Changing a nanobody at the surface of ribosomal protein L7Ae

How does a binder hold a surface that is greasy in one place and charged in the next? That is the problem posed by this site on ribosomal protein L7Ae from Pseudobutyrivibrio. One side offers the leucines L96 and L100, with K101 at the chain's end. The other offers the acids E57, D60 and E65, with K62 among them and a strand, K62 to E65, whose backbone can also form hydrogen bonds. The binder is a nanobody, which meets the target through three loops, CDR1, CDR2 and CDR3. Residues are numbered sequentially along each chain.

Target, ribosomal protein L7Ae: MAVDKGLNMISMAMKAGRLVSGEFACEQAIKDGVGELCIVATDASDNTKKSFSNSCEFYDVKYVEYGTKESLGHAIGKEYRASIVVCDENLSLSILDKILK

Starting nanobody, the first parent sequence: QVQLVESGGGLVQAGGSLRLSCAASRRLSDNYQVAWFRQAPGKEREFVAKIIPVLDYTTYGDSVKGRFTISRDNAEYLVYLQMDSLKPEDTAVYYCAAVNMLSNSLRAESFDYWGQGTQVTVSS

A model of the two together, with the target as the first chain:
């Protein structure tokens, strides 16, 4: 079974208290300037993807689509999550390194 | 919402070099990924190179690796493709493409903004 290093780092961000999840909390983190990286599940609805991508563009927050609602949820101790926002710059860059390279 | 304009194409002899430029109508933030694609006559559009500036990360198609270099201007309005050791097989229309989303995808369908293309012709 392959280890997903991106999801592992997402789990560590949650344990460190450096991550919020759920649509409302994620939008607030983006708007408040505390969000560094927004991750939306690849199986999230088109409306969800459009809403977060537009907010991230406007507020200059890094945006990626990765994982599934199930895998993102499991990484942070939930059943399903369509979106998460990582609130730490170094963790955000480390996650992107594992996701994009 | 961003317009891209390529320049620098032309005719060059095999073994020569050429630098393409892609000018954006606004500053390309770190969320923007910029790529070059090319399309030779009768062929599908082919991935050439991509830059993900937030990670200082570049990737290349196998056919151009070691010969082409993608880079970005410090002002973040220009992306370059330096093409060295050109071969007749590099003859194509080269397109600049961008998307305001980070992704590991190399597919043309993942890019939302496209330039009109610039012709590169490499003669024997």
């Amino acid at each position: 079974m392959a280890v997903d290093k991106g999801l592992n780092m997402i789990s560590m961000a949650m344990k460190a208290g450096r991550l919020v999840s759920g649509e409302f909390a994620c939008e607030q983190a983006i708007k408040d300037g505390v969000g560094e990286l927004c991750i939306v599940a690849t199986d999230a609805s088109d409306n969800t993807k459009k809403s977060f991508s537009n907010s991230c563009e406007f507020y200059d927050v890094k945006y990626v689509e990765y994982g599934t609602k199930e895998s993102l949820g499991h990484a942070i101790g939930k059943e399903y999550r369509a979106s998460i926002v990582v609130c730490d710059e170094n963790l955000s860059l480390s996650i992107l390194d594992k996701i994009l390279k | 919402q961003v317009q891209l304009v390529e320049s620098g194409g032309g005719l060059v002899q095999a073994g020569g070099s050429l630098r393409l430029s892609c000018a954006a109508s606004r500053r390309l933030s770190d969320n923007y990924q910029v790529a070059w694609f090319r399309q030779a006559p009768g062929k599908e559009r082919e991935f050439v190179a991509k830059i993900i500036p937030v990670l200082d990360y570049t990737t290349y198609g196998d056919s151009v690796k070691g010969r082409f270099t993608i880079s970005r201007d410090n002002a973040e309005y220009l992306v370059y493709l330096q093409m060295d050791s050109l071969k007749p097989e590099d003859t194509a229309v080269y397109y600049c493409a961008a998307v305001n989303m980070l992704s590991n995808s190399l597919r043309a369908e993942s890019f939302d903004y496209w330039g009109q293309g610039t012709q590169v012709t490499v003669s024997s």

Nothing here is measured: the structures are modelled, and each effect is read from how favorably a structure prediction model rates the interface.

1. Q: Weaker or stronger: the binder with Y32Q in CDR1 and M101Q in CDR3?
A: Stronger, and by a wide margin, the model predicts; both changes carry forward. Y32 hydrogen-bonds to the target's E57, and Q32 hardly reaches it. Q101 still packs on the target's Y63 and E65, as M101 does. Around them, the binder's S29 and Y113 gain hydrogen bonds to D60 and E57, and N31 gains one to the backbone of D60, while I52 loses L100. One inference is that polar glutamine suits the neighborhood of charged E65 better than methionine, but the two changes are not separated.

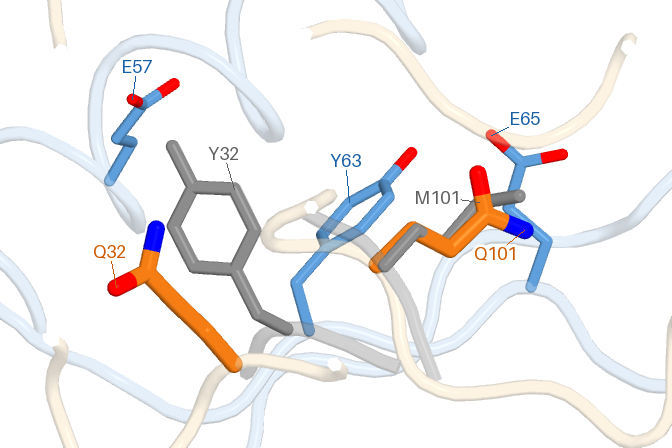
Close-up of Y32Q and M101Q near the target's E57, Y63 and E65, with the old side chains gray, the new ones orange and the target blue. These views use one predicted model apiece and draw its polar contacts as dashes; the text goes by what most predictions agree on, which may be fewer bonds.

2. Q: I hope you don't mind my asking, but do N31Y in CDR1 and L102W in CDR3 reduce how well the binder holds onto the target?
A: Yes, the predicted hold is much reduced, so the parent sequence stays. There, N31 hydrogen-bonds to D60, side chain and backbone, and packs on K62. L102 packs on L96 and shares a backbone hydrogen bond with Y63. The variant gets no reliable placement, so its new contacts can't be read. Both new side chains are much larger, and perhaps there is no room for them.

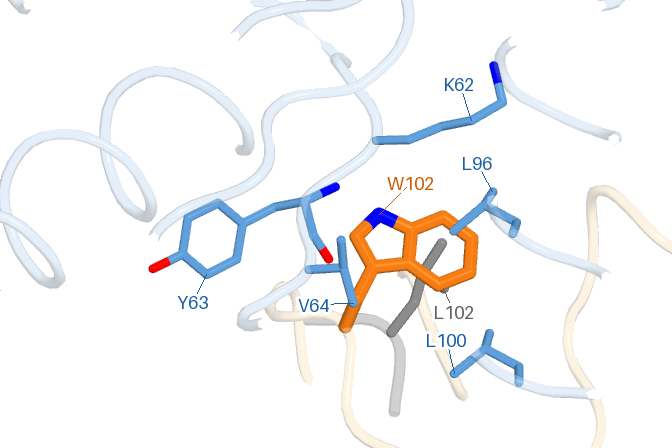
L102W, laid onto the earlier design's pose, near the target's K62, Y63, V64, L96 and L100.

3. Q: Could you give me your best estimate of whether L55I in CDR2 with L102I in CDR3 strengthens, weakens or preserves binding to the target?
A: Weakens, and severely, by this estimate; the parent sequence is kept. L55 packs on the target's L96 and L100, and L102 also packs on L96. Isoleucine is as greasy as leucine but branches closer to the backbone, so shape may be the trouble at one position or both. With no trustworthy pose for the variant, the contacts can't say which.

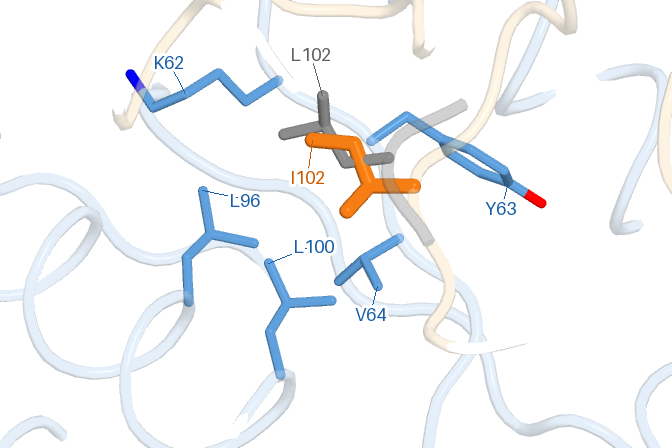
Close-up of L102I with the target's K62, Y63, V64, L96 and L100.

4. Q: Weaker or stronger: the binder with Q32P in CDR1 and I52P in CDR2?
A: Weaker by far, in the prediction, and neither change is adopted. Little contact is at stake: Q32 only grazes E57, and I52 has no lasting contact with the target. The likelier cause is proline itself, whose ring stiffens the backbone and may disturb the loops' shape. The model finds no dependable pose in which to check this.

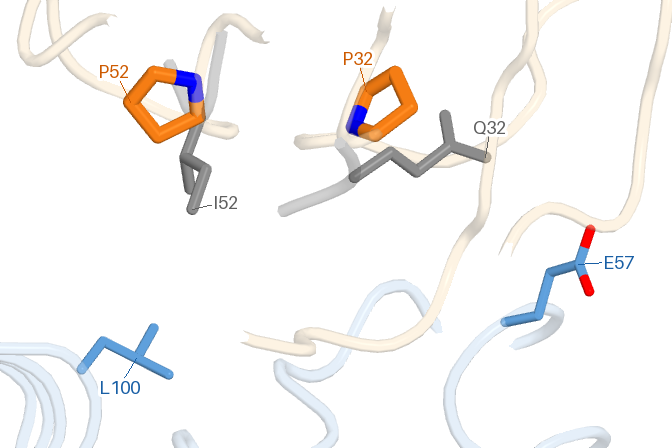
I52P and Q32P, laid onto the earlier design's pose, near the target's E57 and L100.

5. Q: I hope you don't mind my asking, but do Y57F in CDR2 and N100K in CDR3 reduce how well the binder holds onto the target?
A: Yes, the hold is predicted to be reduced, though not drastically, and the parent sequence stands. This is puzzling, because F57 packs on K101, which Y57 only grazes, and K100 still packs on E57, an acid that might welcome a lysine. The binder's L55 gains K101 too. The one recorded loss is Y113's packing on E57, which may not be the whole explanation.

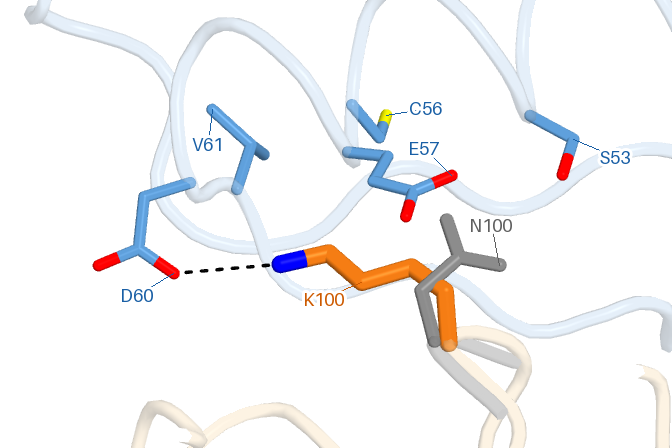
Close-up of N100K with the target's S53, C56, E57, D60 and V61.

6. Q: Could you give me your best estimate of whether S29K in CDR1 with L102E in CDR3 strengthens, weakens or preserves binding to the target?
A: Weakens, and heavily, by this estimate, so nothing carries forward. In the parent sequence S29 hydrogen-bonds to D60, and L102 packs on L96. A lysine near D60 sounds reasonable; a charged glutamate beside a leucine does not, and that mismatch is the more natural suspect. The model offers no firm pose for the pair, so the blame stays unproven.

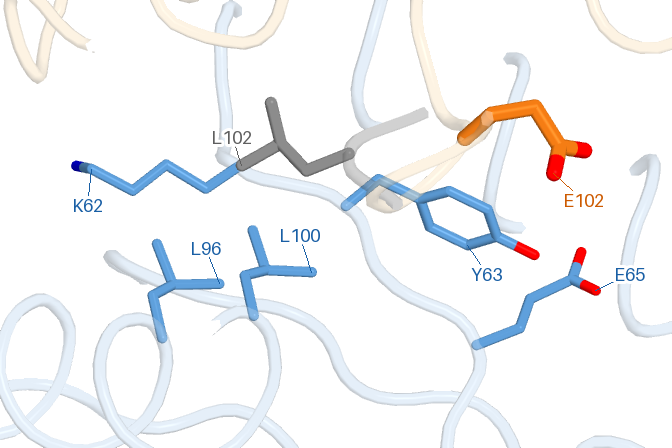
L102E, laid onto the earlier design's pose, near the target's K62, Y63, E65, L96 and L100.

7. Q: Weaker or stronger: the binder with V54D in CDR2 and Q101Y in CDR3?
A: Weaker, by a large predicted margin; the parent sequence remains. V54 packs on K62, but D54 keeps no lasting contact, despite its opposite charge. Y101 still packs on Y63 and E65. The whole pose shifts: S29 and N31 lose their hydrogen bonds to D60, N31 turns to the backbone of V61 and Y63, and the binder's D30 comes close to D60. Two like charges side by side probably cost binding.

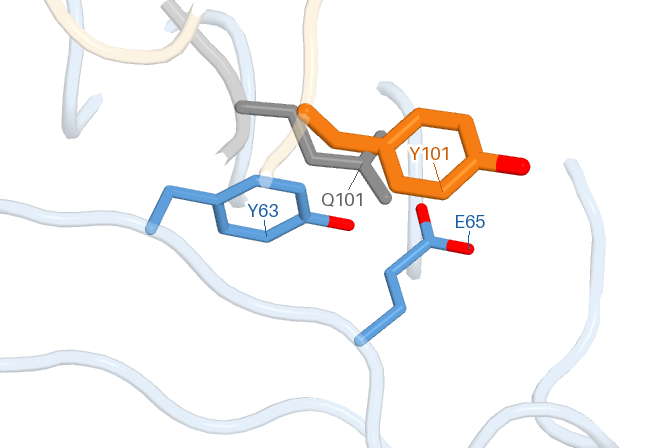
Close-up of Q101Y with the target's Y63 and E65.

8. Q: I hope you don't mind my asking, but do N100L and Q101I, neighbors in CDR3, reduce how well the binder holds onto the target?
A: Yes, the predicted hold is greatly reduced, and the parent sequence is retained. Yet contacts are not scarce. L100 packs on S53, E57 and Y63, where N100 packs on E57 alone, and I101 keeps Y63 and E65. Quantity may matter less than kind here: both new side chains are greasy and sit against acids.

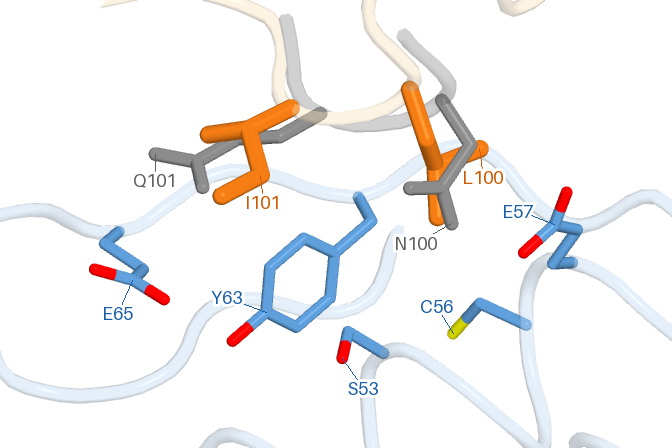
Close-up of N100L and Q101I with the target's S53, C56, E57, Y63 and E65.

9. Q: Could you give me your best estimate of whether Q101M with Y113N, both in CDR3, strengthens, weakens or preserves binding to the target?
A: Weakens, and strongly, by this estimate; the parent sequence holds its place. M101 packs on E65 but no longer on Y63. Y113 hydrogen-bonds to E57 and packs on it, while N113 has no lasting contact. The shorter asparagine probably can't reach E57, though the return of methionine at 101 may contribute as well.

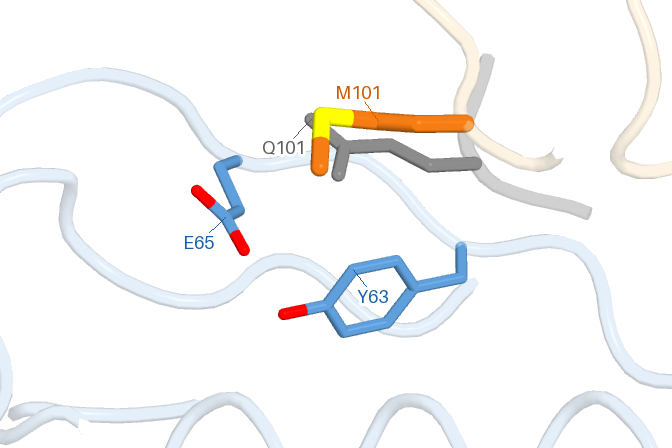
Close-up of Q101M with the target's Y63 and E65.

10. Q: Weaker or stronger: the binder with L55V in CDR2 and S103Y in CDR3?
A: Weaker, very much so in the prediction, so both changes are dropped. L55 packs on L96 and L100, and S103 lies at the edge of L100. Valine is smaller than leucine and may fill that greasy surface less well, while tyrosine is far larger than serine. No pose is secure enough to tell which matters.

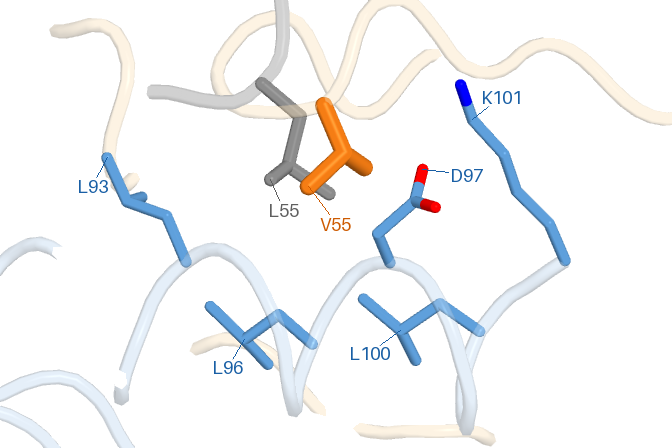
Close-up of L55V with the target's L93, L96, D97, L100 and K101.

11. Q: I hope you don't mind my asking, but do N31H in CDR1 and N104I in CDR3 reduce how well the binder holds onto the target?
A: Yes, the hold is sharply reduced by prediction, and the parent sequence stays. N31 supplies the hydrogen bonds to D60 and packs on K62; N104 packs on L100. Isoleucine ought to like a leucine, so the bulkier histidine at 31 may be the problem. That is a guess, since the variant's pose is unreliable.

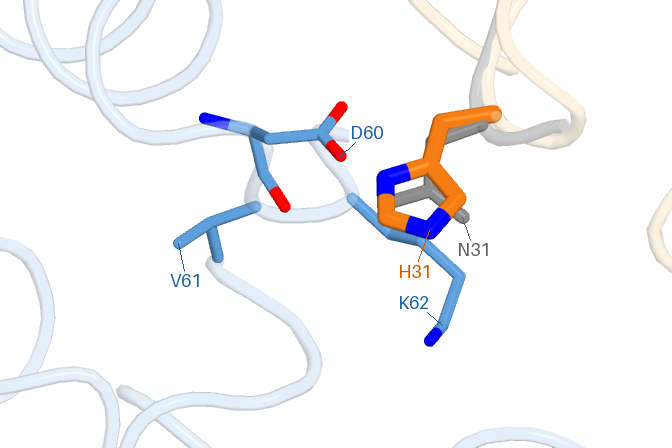
Close-up of N31H with the target's D60, V61 and K62.

12. Q: Could you give me your best estimate of whether N31W in CDR1 with N104F in CDR3 strengthens, weakens or preserves binding to the target?
A: Weakens, again by a wide margin, by this estimate, and the parent sequence is unchanged. The same two contact sites are involved: N31 at D60 and K62, N104 at L100. Tryptophan is bulky and mostly greasy, a doubtful substitute for a small polar side chain beside D60. Without a credible pose, the share due to N104F is unknown.

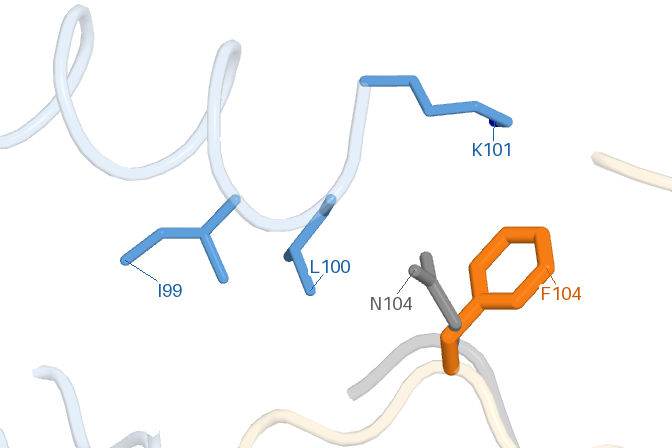
N104F, laid onto the earlier design's pose, near the target's I99, L100 and K101.

13. Q: Weaker or stronger: the binder with N31K in CDR1 and Y113T in CDR3?
A: Weaker, the model predicts, by a clear but not extreme amount; the parent sequence stands. K31 forms a salt bridge with D60 and packs on D60, V61 and K62, but N31's hydrogen bonds are gone. T113 has no lasting contact, so Y113's hold on E57 goes too, and N104 loses L100. The new salt bridge apparently doesn't repay these losses.

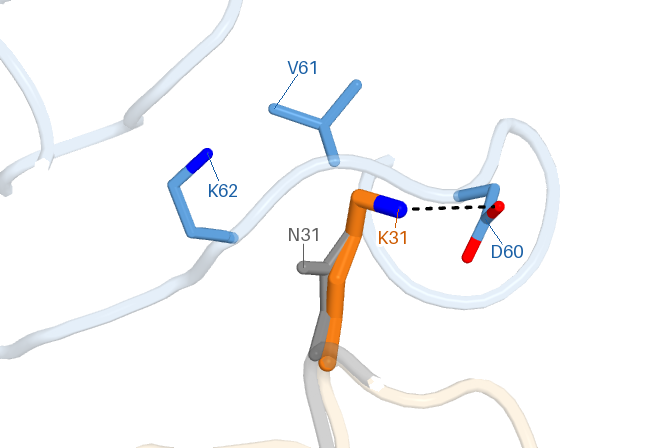
Close-up of N31K with the target's D60, V61 and K62.

14. Q: I hope you don't mind my asking, but do S103G and Y113V, both in CDR3, reduce how well the binder holds onto the target?
A: Yes, the hold is expected to be far poorer, and neither change is kept. G103 grazes L100 just as S103 does. V113, however, has no lasting contact where Y113 hydrogen-bonds to E57, and valine's side chain can't form hydrogen bonds. S29 and N31 also lose D60, although N31 finds the backbone of V61 and Y63 instead.

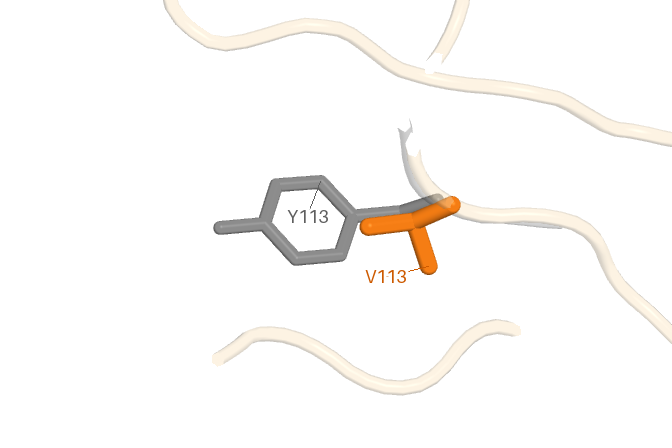
Close-up of Y113V, with the old binder laid onto the new pose and no target residue near enough to be drawn.

15. Q: Could you give me your best estimate of whether N31D in CDR1 with N104D in CDR3 strengthens, weakens or preserves binding to the target?
A: Weakens, and drastically, by this estimate; the parent sequence continues. N31 sits against D60, so an aspartate there would probably set one negative charge against another. N104 packs on greasy L100, no obvious home for a charge either. The model settles on no clear pose, so the two effects can't be told apart.

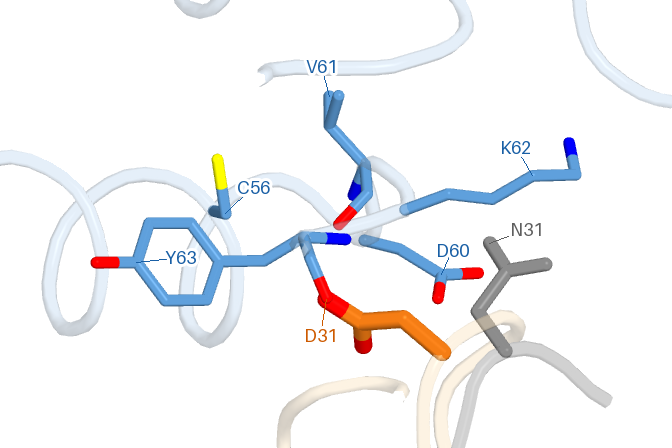
N31D, laid onto the earlier design's pose, near the target's C56, D60, V61, K62 and Y63.

16. Q: Weaker or stronger: the binder with Y57N in CDR2 and Y113W in CDR3?
A: Weaker, by a moderate predicted amount, so the parent sequence remains. N57 merely grazes K101, as Y57 does. W113 still packs on E57 but no longer hydrogen-bonds to it. Losing that polar contact with an acid is the likeliest cause, as an aromatic ring is present either way.

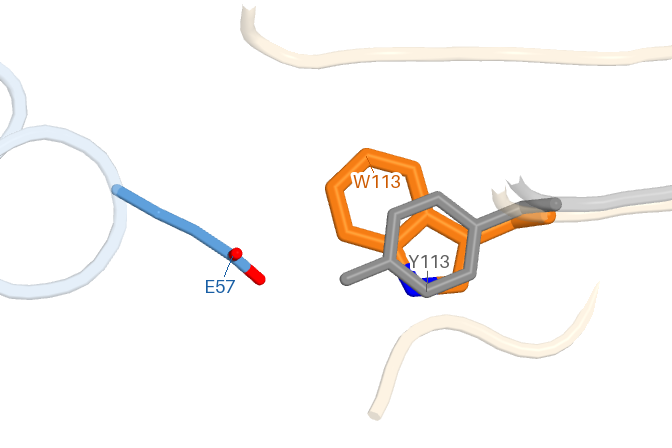
Close-up of Y113W with the target's E57.

17. Q: I hope you don't mind my asking, but do L55I and Y57L, both in CDR2, reduce how well the binder holds onto the target?
A: No, the hold is predicted to become firmer, a plain gain, and both changes join the parent sequence. I55 keeps L96 and L100, adds packing on K101, and makes a hydrogen bond to K101 from its own backbone. L57 packs on K101, which Y57 only grazes. Greasy side chains probably suit this end of the site. L55I also appears in variant 3, so it isn't harmful in every setting.

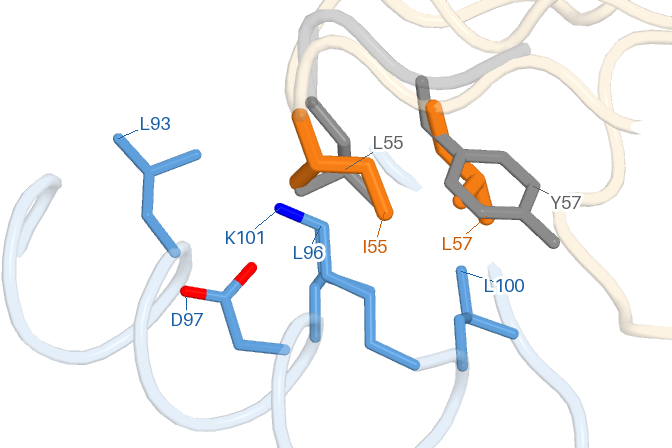
Close-up of L55I and Y57L with the target's L93, L96, D97, L100 and K101.

18. Q: Could you give me your best estimate of whether I52R in CDR2 with Y113K in CDR3 strengthens, weakens or preserves binding to the target?
A: Weakens, and by a great deal, by this estimate; the parent sequence is untouched. I52 lies at the edge of L100, a greasy neighbor that gives arginine's charge little to pair with. Y113 holds E57, and lysine's opposite charge doesn't rescue the variant. No convincing pose emerges to show more.

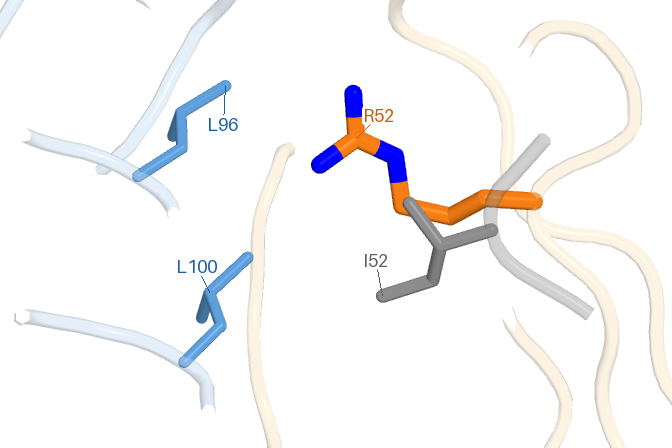
I52R, laid onto the earlier design's pose, near the target's L96 and L100.

19. Q: Weaker or stronger: the binder with Q32Y in CDR1 and N100H in CDR3?
A: Stronger, the model predicts, by a plain margin, and both changes are adopted. Q32 has no lasting contact, whereas Y32, the residue of the starting design, hydrogen-bonds to E57 and packs on it. H100 packs on C56, E57 and D60 and hydrogen-bonds to D60, where N100 packs on E57 only. Polar rings that can both pack and hydrogen-bond seem to suit this acidic corner, though the gain can't be divided between them.

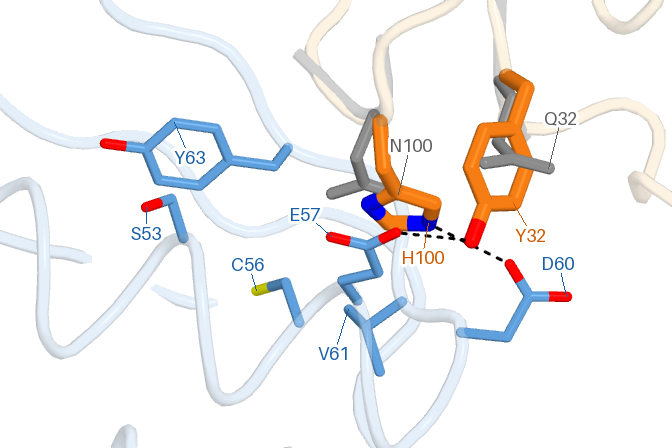
Close-up of Q32Y and N100H with the target's S53, C56, E57, D60, V61 and Y63.

The last parent sequence is the best design overall, predicted to bind far more strongly than the start. It differs from the start by L55I, Y57L, N100H and M101Q.

Final nanobody: QVQLVESGGGLVQAGGSLRLSCAASRRLSDNYQVAWFRQAPGKEREFVAKIIPVIDLTTYGDSVKGRFTISRDNAEYLVYLQMDSLKPEDTAVYYCAAVHQLSNSLRAESFDYWGQGTQVTVSS

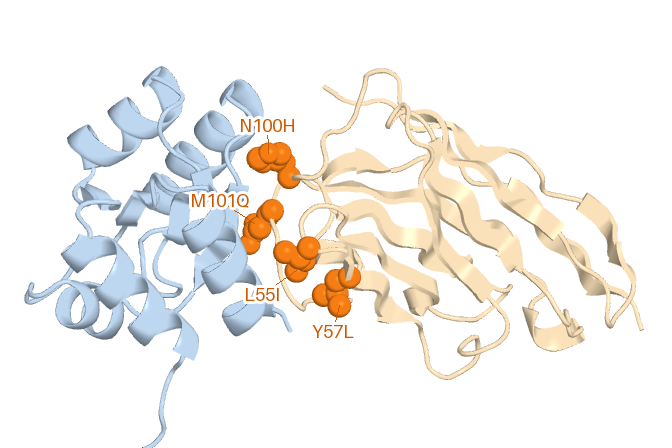
The whole final complex, target pale blue and binder pale orange, with the side chains that differ from the start as orange spheres.

What, then, does this target want from a binder? At its acidic side, the predictions favor polar side chains that hydrogen-bond. N31 serves D60, and all five replacements tried there come out weaker, even the lysine that forms a salt bridge. Y113 serves E57, and none of its five replacements does better. H100 outdoes asparagine in its pairing, while lysine and leucine do not. Y32 adds to the hold on E57 in the final design, yet glutamine there is part of an earlier gain, so its value depends on its surroundings. Q101 is favored over methionine, tyrosine and isoleucine beside Y63 and E65.

At the leucine side, the predictions favor greasy side chains of the right shape: I55 on L96 and L100, L57 on K101, and L102 on L96, where tryptophan, isoleucine and glutamate all accompany large losses. What is best avoided is a negative charge near D60, proline in CDR1 and CDR2, and greasy side chains set against the acids. Every variant pairs two changes, so each lesson about a single position remains an inference.